Designing an antibody against a FeoA domain

How does an antibody hold a surface where glycine, proline and aliphatic side chains lie between charges of both signs? It must cover the nonpolar parts, find partners for exposed backbone and accommodate the charges, all at once. Our target, a FeoA domain-containing protein from the Terrabacteria group, poses this problem.

The target sequence is: MTLDSANKGQKIEIINIPDANIRVQAIRLGIYEGSKLICSEKLPAGPVILQNRMQEIAIGRNLARKIKVKLV

The starting antibody variable domains are: VH: EVQLVQSGAEVKKPGESLKISCKGSGYTSTHLYIGWVRQMPGKGLEWMGIIDIYDGDIRYSPSFQGQVTISADKSISTAYLQWSSLKASDTAMYYCARYGLPKFRADFWGQGTLVTVSS VL: DIQMTQSPSSLSASVGDRVTITCRASQSVGNYLNWYQQKPGKAPKLLIYAASSLQSGVPSRFSGSGSGTDFTLTISSLQPEDFATYYCQQIKGSAATFGQGTKVEVK

Co-folded model of the target and the binder:
Amino acid sequence: MTLDSANKGQKIEIINIPDANIRVQAIRLGIYEGSKLICSEKLPAGPVILQNRMQEIAIGRNLARKIKVKLV
Amino acid sequence: EVQLVQSGAEVKKPGESLKISCKGSGYTSTHLYIGWVRQMPGKGLEWMGIIDIYDGDIRYSPSFQGQVTISADKSISTAYLQWSSLKASDTAMYYCARYGLPKFRADFWGQGTLVTVSS
Amino acid sequence: DIQMTQSPSSLSASVGDRVTITCRASQSVGNYLNWYQQKPGKAPKLLIYAASSLQSGVPSRFSGSGSGTDFTLTISSLQPEDFATYYCQQIKGSAATFGQGTKVEVK
Repeated sequence: MTLDSANKGQKIEIINIPDANIRVQAIRLGIYEGSKLICSEKLPAGPVILQNRMQEIAIGRNLARKIKVKLV
Repeated sequence: EVQLVQSGAEVKKPGESLKISCKGSGYTSTHLYIGWVRQMPGKGLEWMGIIDIYDGDIRYSPSFQGQVTISADKSISTAYLQWSSLKASDTAMYYCARYGLPKFRADFWGQGTLVTVSS
Repeated sequence: DIQMTQSPSSLSASVGDRVTITCRASQSVGNYLNWYQQKPGKAPKLLIYAASSLQSGVPSRFSGSGSGTDFTLTISSLQPEDFATYYCQQIKGSAATFGQGTKVEVK
């Protein structure tokens, strides 16, 4: 599944981040293939918000559609 | 030190096109959500829509869908609001605002762009 | 669409007064409710986010309360710089609608 189809409260694992530029930026935020994160919010007029321990991370919806994840 | 700088005031006639800008600086996130807000003379704030400058994700208020175009140029961190054919009723102040974490709030605002449409 | 209704539309107050402004949503917005202050000729300024969280740099005389559909902004002791128009905004819906505003005027 893709990250933009995750629902609030679901725990997900990042399987694939296909864009090299996006992978570099995601690593700085603690997101990489194998990362386990919680979808803390999904705002209709805004981003998917992920929780990585104590850090909130906002991922735009077009980018979220390109990131492959699985439920864990 | 997030700053939003908008393009200058505009005086236009009905039927003319217009594109106004909102340039962001001083941020380090991978996404920059810029919302557009209209304020007609003596009236309240109206949310028009929002764009993520870097991935192009756009949402419009139903009241503004098809009436304006929101766009961006990520290479210069700039959002745009654009009309193909202005009406006198488009006379208003237009603000841009950055929506950020925590809780996706409009914590930084541009100075506003006054658009006057008259014959 | 989630509609936001503020009351009152305007009020007159004196320095030192306790001022209360309410905002009602047409459906639940949880705590996704922000409050803004706007002075004439200026951009809005964020005061409160997530219904009750005080934005950095905002004086503690401002407070927010409520959840779901009914929200309140309170100014515990009005100061001369607090005469302004106040707006709520919900960000839960597909459009992030504002209330119509409440003007606080000098008595």

Numbering runs sequentially along each chain. Every structure and binding effect here is a model prediction, and none is an experimental finding.

At the start, heavy-chain Y33 and F104 meet the target's G46 and P47, while heavy-chain L101 lies along its strand from E56 to A58. Heavy-chain H31 hydrogen bonds to the backbone of target G60, and light-chain Y32 rests against target E41 and L43. Each variant is compared with the template, meaning the best design so far.

How does heavy-chain K103Y change binding? It sharply erodes predicted binding. The lysine in the third heavy-chain loop only grazes target E56, yet with tyrosine the model cannot place the antibody reliably. Perhaps a positive charge near that glutamate matters, or the ring does not fit.

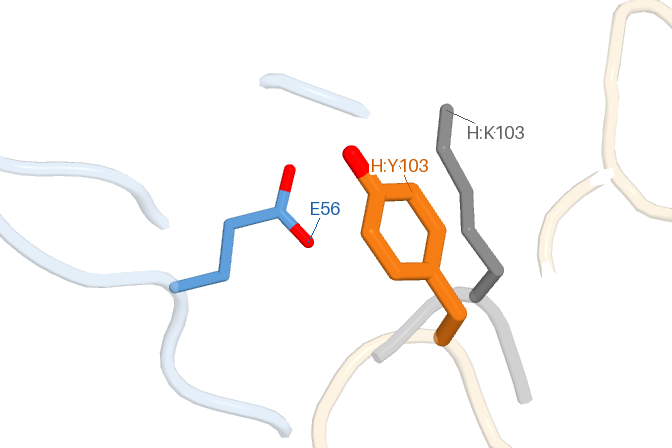
Heavy-chain K103Y beside target E56, with the old side chain gray, the new one orange and the target blue. Each close-up shows one of several predicted models, with close polar atoms joined by dashes; some don't hold up in repeat predictions, and the text doesn't count them.

In the model, does heavy-chain Y33F tighten or loosen the complex? It tightens it, and the variant becomes the template. Both rings, in the first heavy-chain loop, lie against target G46 and P47, and heavy-chain T30 gains a hydrogen bond to the backbone of target Q25. This patch probably suits a ring without a hydroxyl that needs a polar partner.

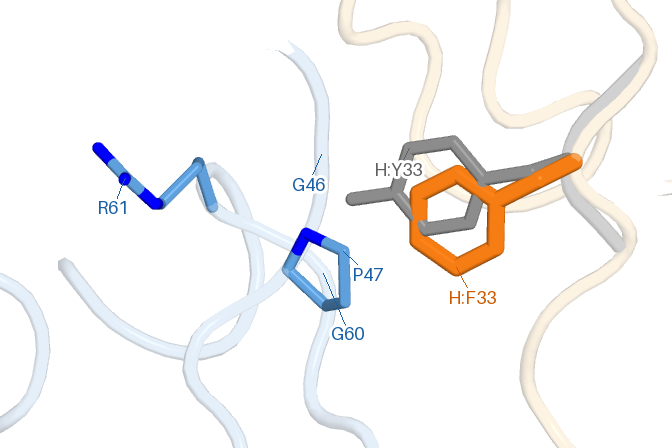
Heavy-chain Y33F with target G46, P47, G60 and R61.

Would light-chain G93S firm up or relax the grip on the target? Relax it, the model predicts. Either residue in this third light-chain loop merely brushes target P44 and A45. Neighboring light-chain S94 gains contact with P44, but heavy-chain T30 and H31 lose their hydrogen bonds to the target backbone, suggesting that the antibody shifts.

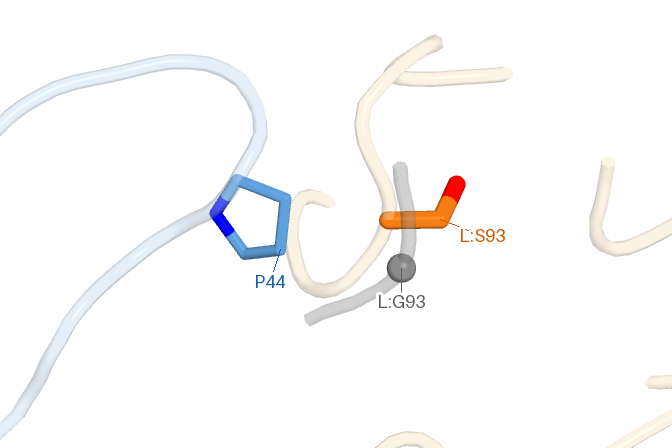
Light-chain G93S near target P44.

Does heavy-chain L101W compromise binding? Yes, predicted binding suffers severely. Leucine lies along target E56, I57 and A58, whereas tryptophan leaves no dependable model of the complex. The indole is probably too bulky for the space against this strand.

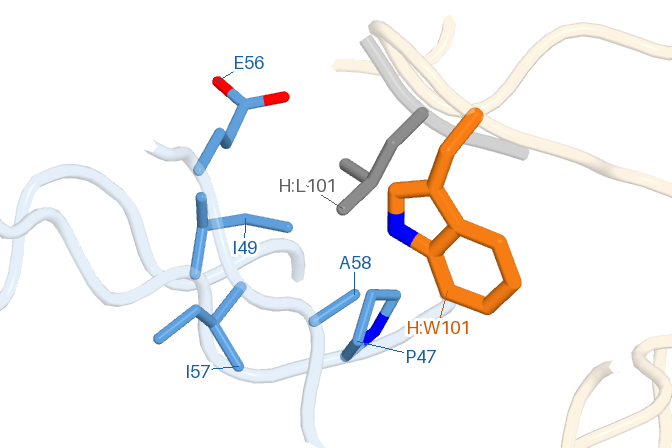
Heavy-chain L101W with target P47, I49, E56, I57 and A58.

Is light-chain G93A likely to hurt the interaction? Yes, it is predicted to. Alanine stays at the fringe of target P44 and A45, while heavy-chain H31 loses packing against target G60 and heavy-chain F33 against target G46. Since serine also loses, the loop may need glycine's backbone freedom.

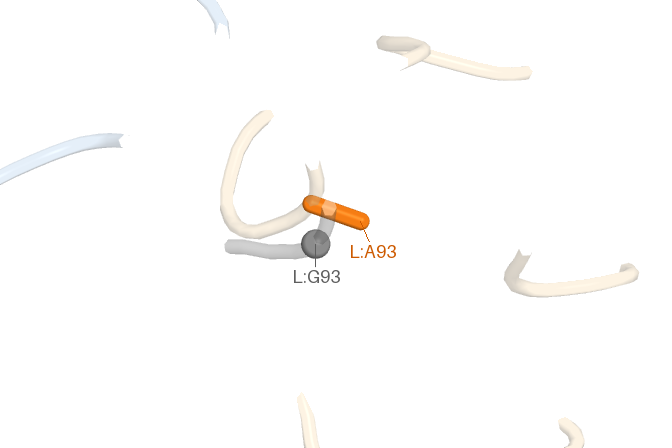
Light-chain G93A, with no target residue close enough to be drawn.

What does heavy-chain Y54L do to binding? It boosts predicted binding and is carried forward. The tyrosine in the second heavy-chain loop has no consistent target contact, and leucine just reaches target Q25. Heavy-chain H31 gains target L29 and heavy-chain L101 gains target I49, although heavy-chain T30 lets go of Q25. The benefit may be indirect, with a smaller side chain letting the loops settle.

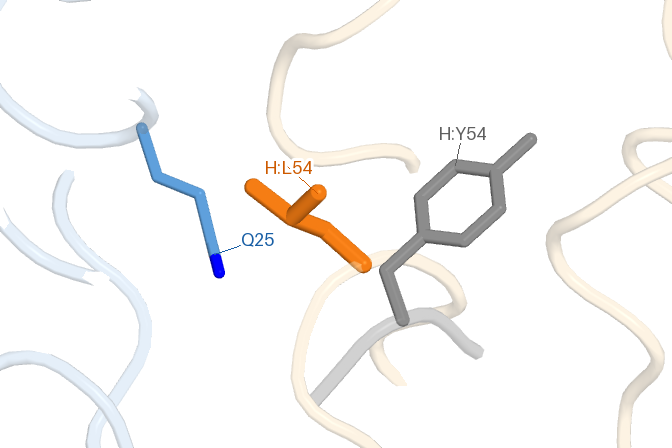
Heavy-chain Y54L near target Q25.

Does restoring the hydroxyl with heavy-chain F33Y tighten or loosen the modelled complex? It loosens it greatly. Tyrosine keeps target G46 and P47 and also reaches G60, but heavy-chain H31 loses its packing and hydrogen bond there, along with its contact to target L63. The hydroxyl seems to compete with the histidine on this template, though the two coexist in the starting design.

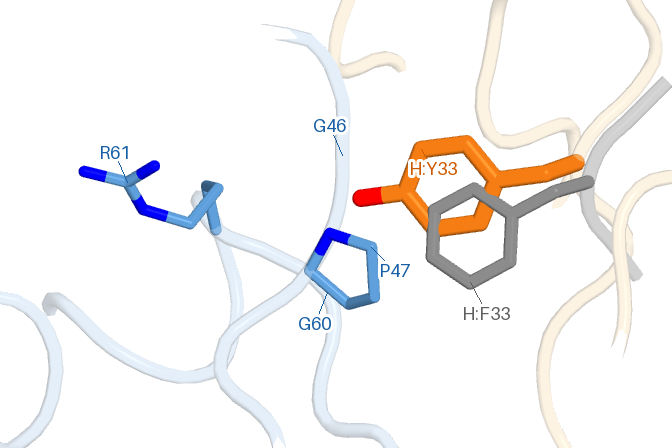
Heavy-chain F33Y with target G46, P47, G60 and R61.

Would heavy-chain F33W strengthen or weaken the hold? Weaken it, by prediction. The larger ring keeps target P47 but trades G46 for A58 and I59. Heavy-chain H31 moves its hydrogen bond from the backbone of target G60 to that of A58, so the added bulk appears to displace the loop.

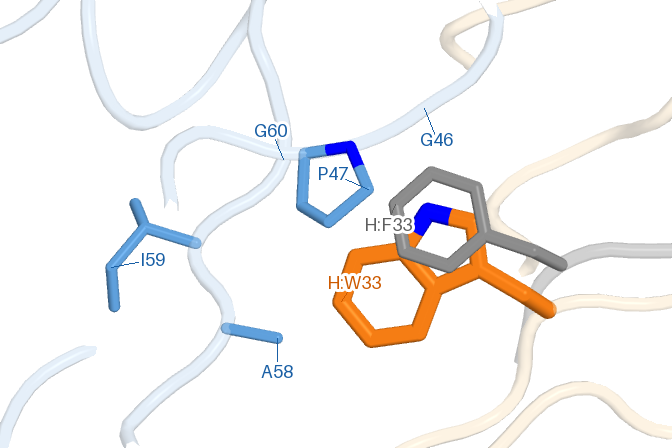
Heavy-chain F33W with target G46, P47, A58, I59 and G60.

Is binding compromised by heavy-chain D57R? No, it is predicted to strengthen, giving a new template. Aspartate in the second heavy-chain loop touches target N62. Arginine lies against target R61 and N62 and hydrogen bonds to the backbone of target P44 and G46, while heavy-chain R59 gives up its own bond to P44. Its reach to those backbone oxygens apparently outweighs the repulsion expected from target R61 and R65.

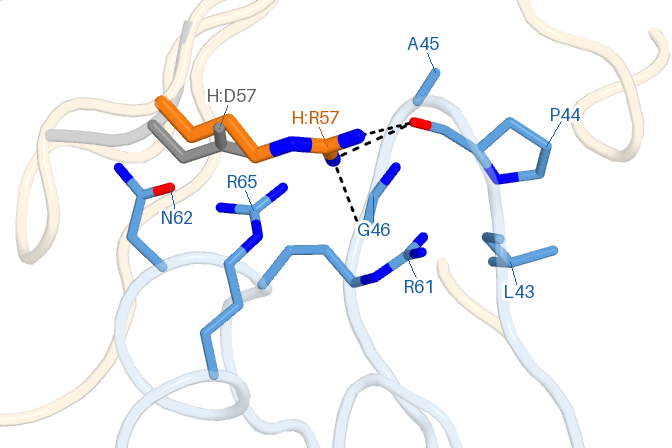
Heavy-chain D57R with target P44, G46, R61, N62 and R65.

Should we expect light-chain K92Y to harm the interaction? Yes, the model says it does. This lysine in the third light-chain loop forms a salt bridge with target E41, despite the like charge of target K8 nearby. Tyrosine only skims target E41, L43 and P44, and heavy-chain H31 loses its bond to target G60. Glancing ring contacts seem a poor exchange for a charge pair.

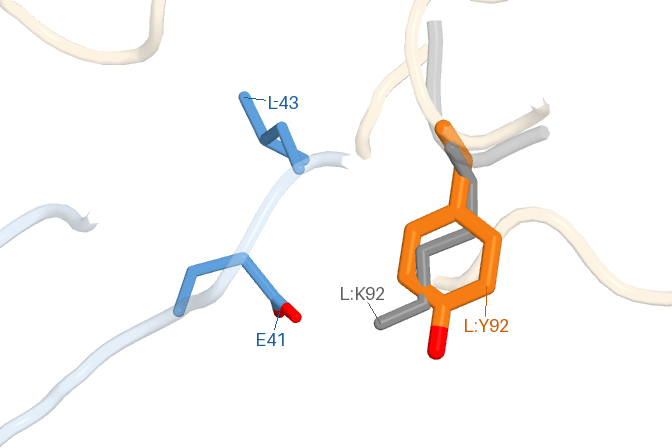
Light-chain K92Y with target E41 and L43.

How is binding affected by heavy-chain F33P? Predicted binding erodes steeply. Proline retains target P47 but loses G46. Light-chain Y32 gains hydrogen bonds to target K8 and E41, yet heavy-chain H31 loses its bond to target G60. Proline probably covers too little of the patch and may also distort the loop.

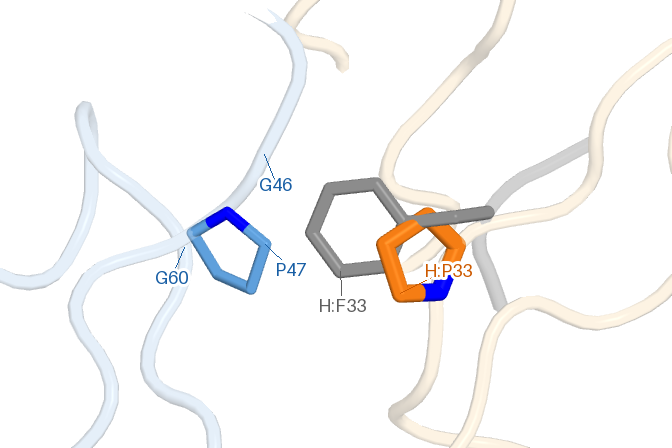
Heavy-chain F33P with target G46, P47 and G60.

In the model, is the complex tighter or looser with light-chain S94L? It is looser. Serine hardly meets target P44 and A45, while leucine makes real contact with P44. However, heavy-chain H31 loses packing against target L29 and G60, and heavy-chain I50 against target A45. A local gain may come at the price of fit elsewhere.

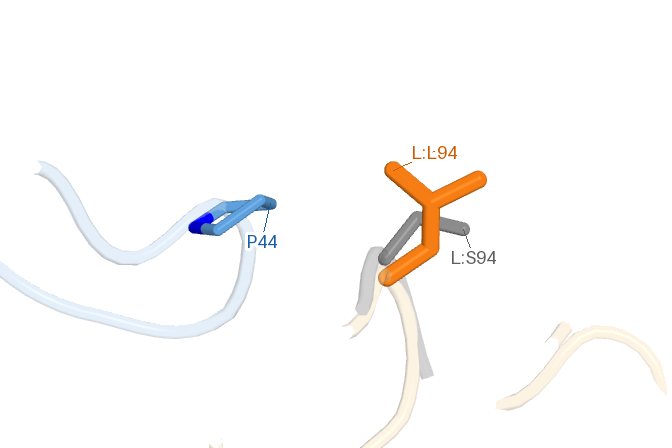
Light-chain S94L beside target P44.

Would light-chain Y32R tighten or slacken the grip? Slacken it considerably, in the prediction. Tyrosine in the first light-chain loop covers target E41 and L43. Arginine forms a salt bridge with E41, but abandons L43 and sits near the positive target K8, while light-chain K92 loses its own bridge to E41. The antibody seems to give up packing merely to exchange one salt bridge for another.

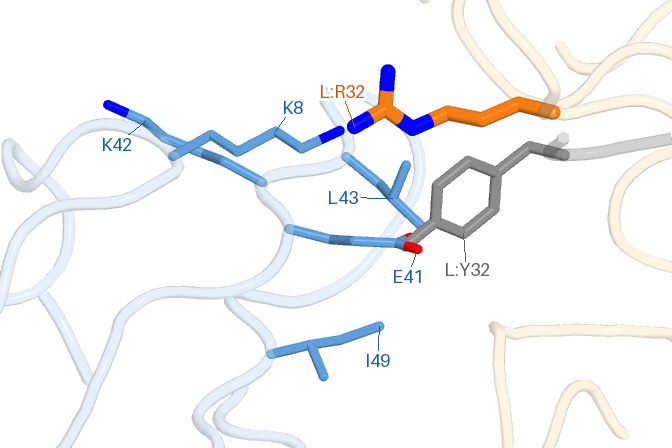
Light-chain Y32R with target K8, E41 and L43.

Does heavy-chain L54I impair binding? Yes, predicted binding is impaired. A light touch on target Q25 becomes a light touch on target L63, and heavy-chain H31 loses target L29, I59 and its bond to G60. The position's own contacts explain little, though branching next to the backbone may reshape the loop.

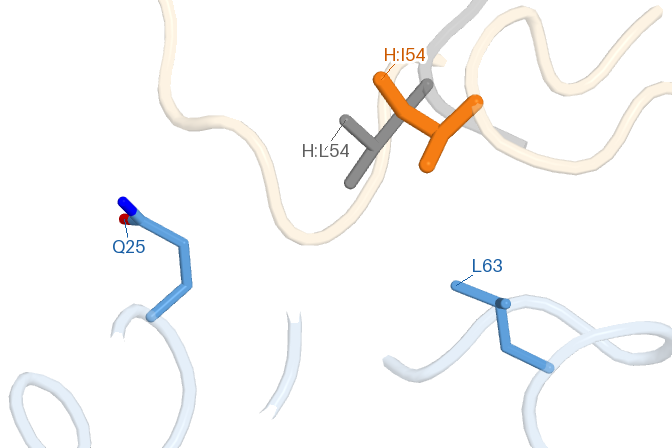
Heavy-chain L54I with target Q25 and L63.

Is heavy-chain F104T likely to damage the interaction? Yes, the predicted damage is large. Phenylalanine in the third heavy-chain loop spans target L43, G46 and P47, and with threonine no trustworthy arrangement emerges. A short polar side chain presumably cannot cover this nonpolar surface.

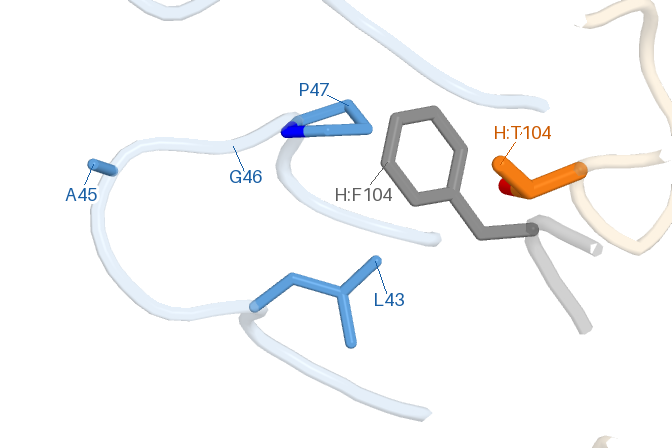
Heavy-chain F104T with target L43, A45, G46 and P47.

What happens to binding with heavy-chain T30L? It gets a predicted boost, and this variant becomes the template. Threonine in the first heavy-chain loop touches target L29, whereas leucine lies against Q25 in the same helix. Heavy-chain K103 gains a salt bridge with target E56, although heavy-chain H31 loses target L29 and heavy-chain L101 loses target I49. The longer nonpolar side chain may seat the antibody better.

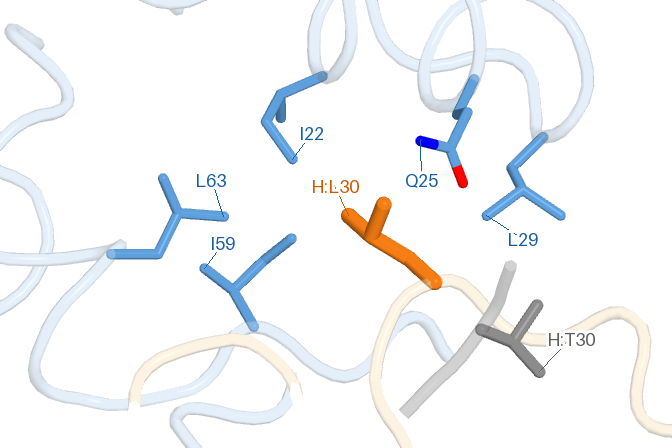
Heavy-chain T30L with target I22, Q25, L29, I59 and L63.

Does heavy-chain F104L draw the modelled complex together or loosen it? It loosens it markedly. Leucine keeps target L43 and P47 but misses G46, and heavy-chain H31 shifts its hydrogen bond from target G60 to A58. Taken with the threonine result, this suggests that nonpolar character is not enough and that a broad, flat ring is needed over the glycine.

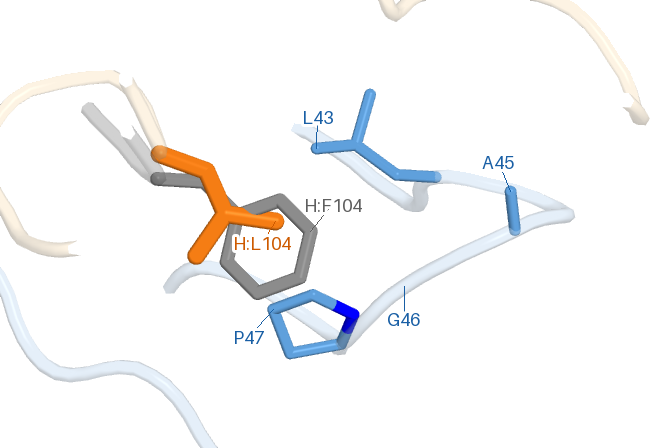
Heavy-chain F104L with target L43, A45, G46 and P47.

Would light-chain K92F improve or weaken the grip? Weaken it greatly, the model predicts. Lysine's packing and salt bridge with target E41 give way to faint contacts with target E41, L43 and P44, and heavy-chain H31 again loses target G60. Both rings tried here lose, which points to the charge pair as the useful feature.

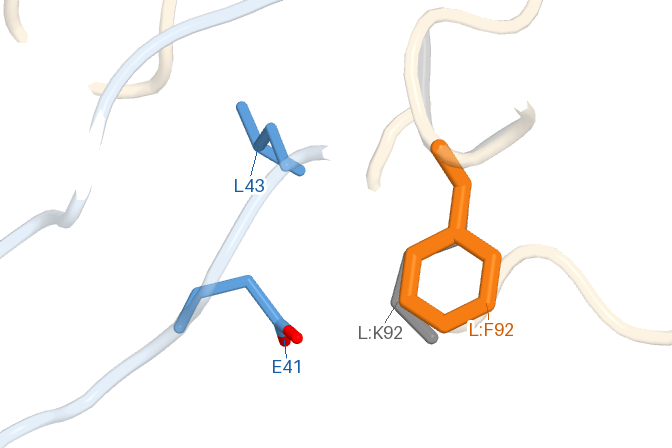
Light-chain K92F with target E41 and L43.

The best design overall carries heavy-chain T30L+Y33F+Y54L+D57R and an unchanged light chain. Its predicted binding is far better than that of the start, and its interface is modelled with confidence.

Its sequences are: VH: EVQLVQSGAEVKKPGESLKISCKGSGYTSLHLFIGWVRQMPGKGLEWMGIIDILDGRIRYSPSFQGQVTISADKSISTAYLQWSSLKASDTAMYYCARYGLPKFRADFWGQGTLVTVSS VL: DIQMTQSPSSLSASVGDRVTITCRASQSVGNYLNWYQQKPGKAPKLLIYAASSLQSGVPSRFSGSGSGTDFTLTISSLQPEDFATYYCQQIKGSAATFGQGTKVEVK

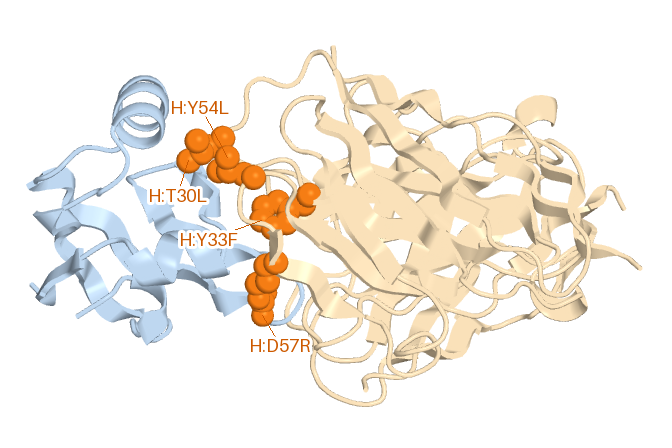
The final complex, with the target pale blue, the antibody pale orange and the side chains that differ from the start as orange spheres.

So what does this target want? The predictions favor flat, nonpolar rings over its G46 and P47, supplied by heavy-chain F33 and F104. They favor leucine at heavy-chain 101 along the target's strand, and at heavy-chain 30 and 54, which end up against target Q25 and I22. Light-chain Y32 covers target L43, with small residues preferred at light-chain 93 and 94.

Around this core, the predictions favor lysines at heavy-chain 103 and light-chain 92, paired with target E56 and E41. Target backbone matters too: heavy-chain R57 bonds to P44 and G46, heavy-chain D55 to N62 and L63, and heavy-chain H31 to G60. Neither D55 nor H31 is itself replaced, but the histidine's bond disappears in many losing variants.

The changes to avoid, by these predictions, are a hydroxyl, tryptophan or proline at heavy-chain 33, tryptophan at heavy-chain 101, isoleucine at heavy-chain 54, smaller side chains at heavy-chain 104, arginine at light-chain 32, and rings in place of either lysine. A new local contact is worth little if it unseats the rest of the interface.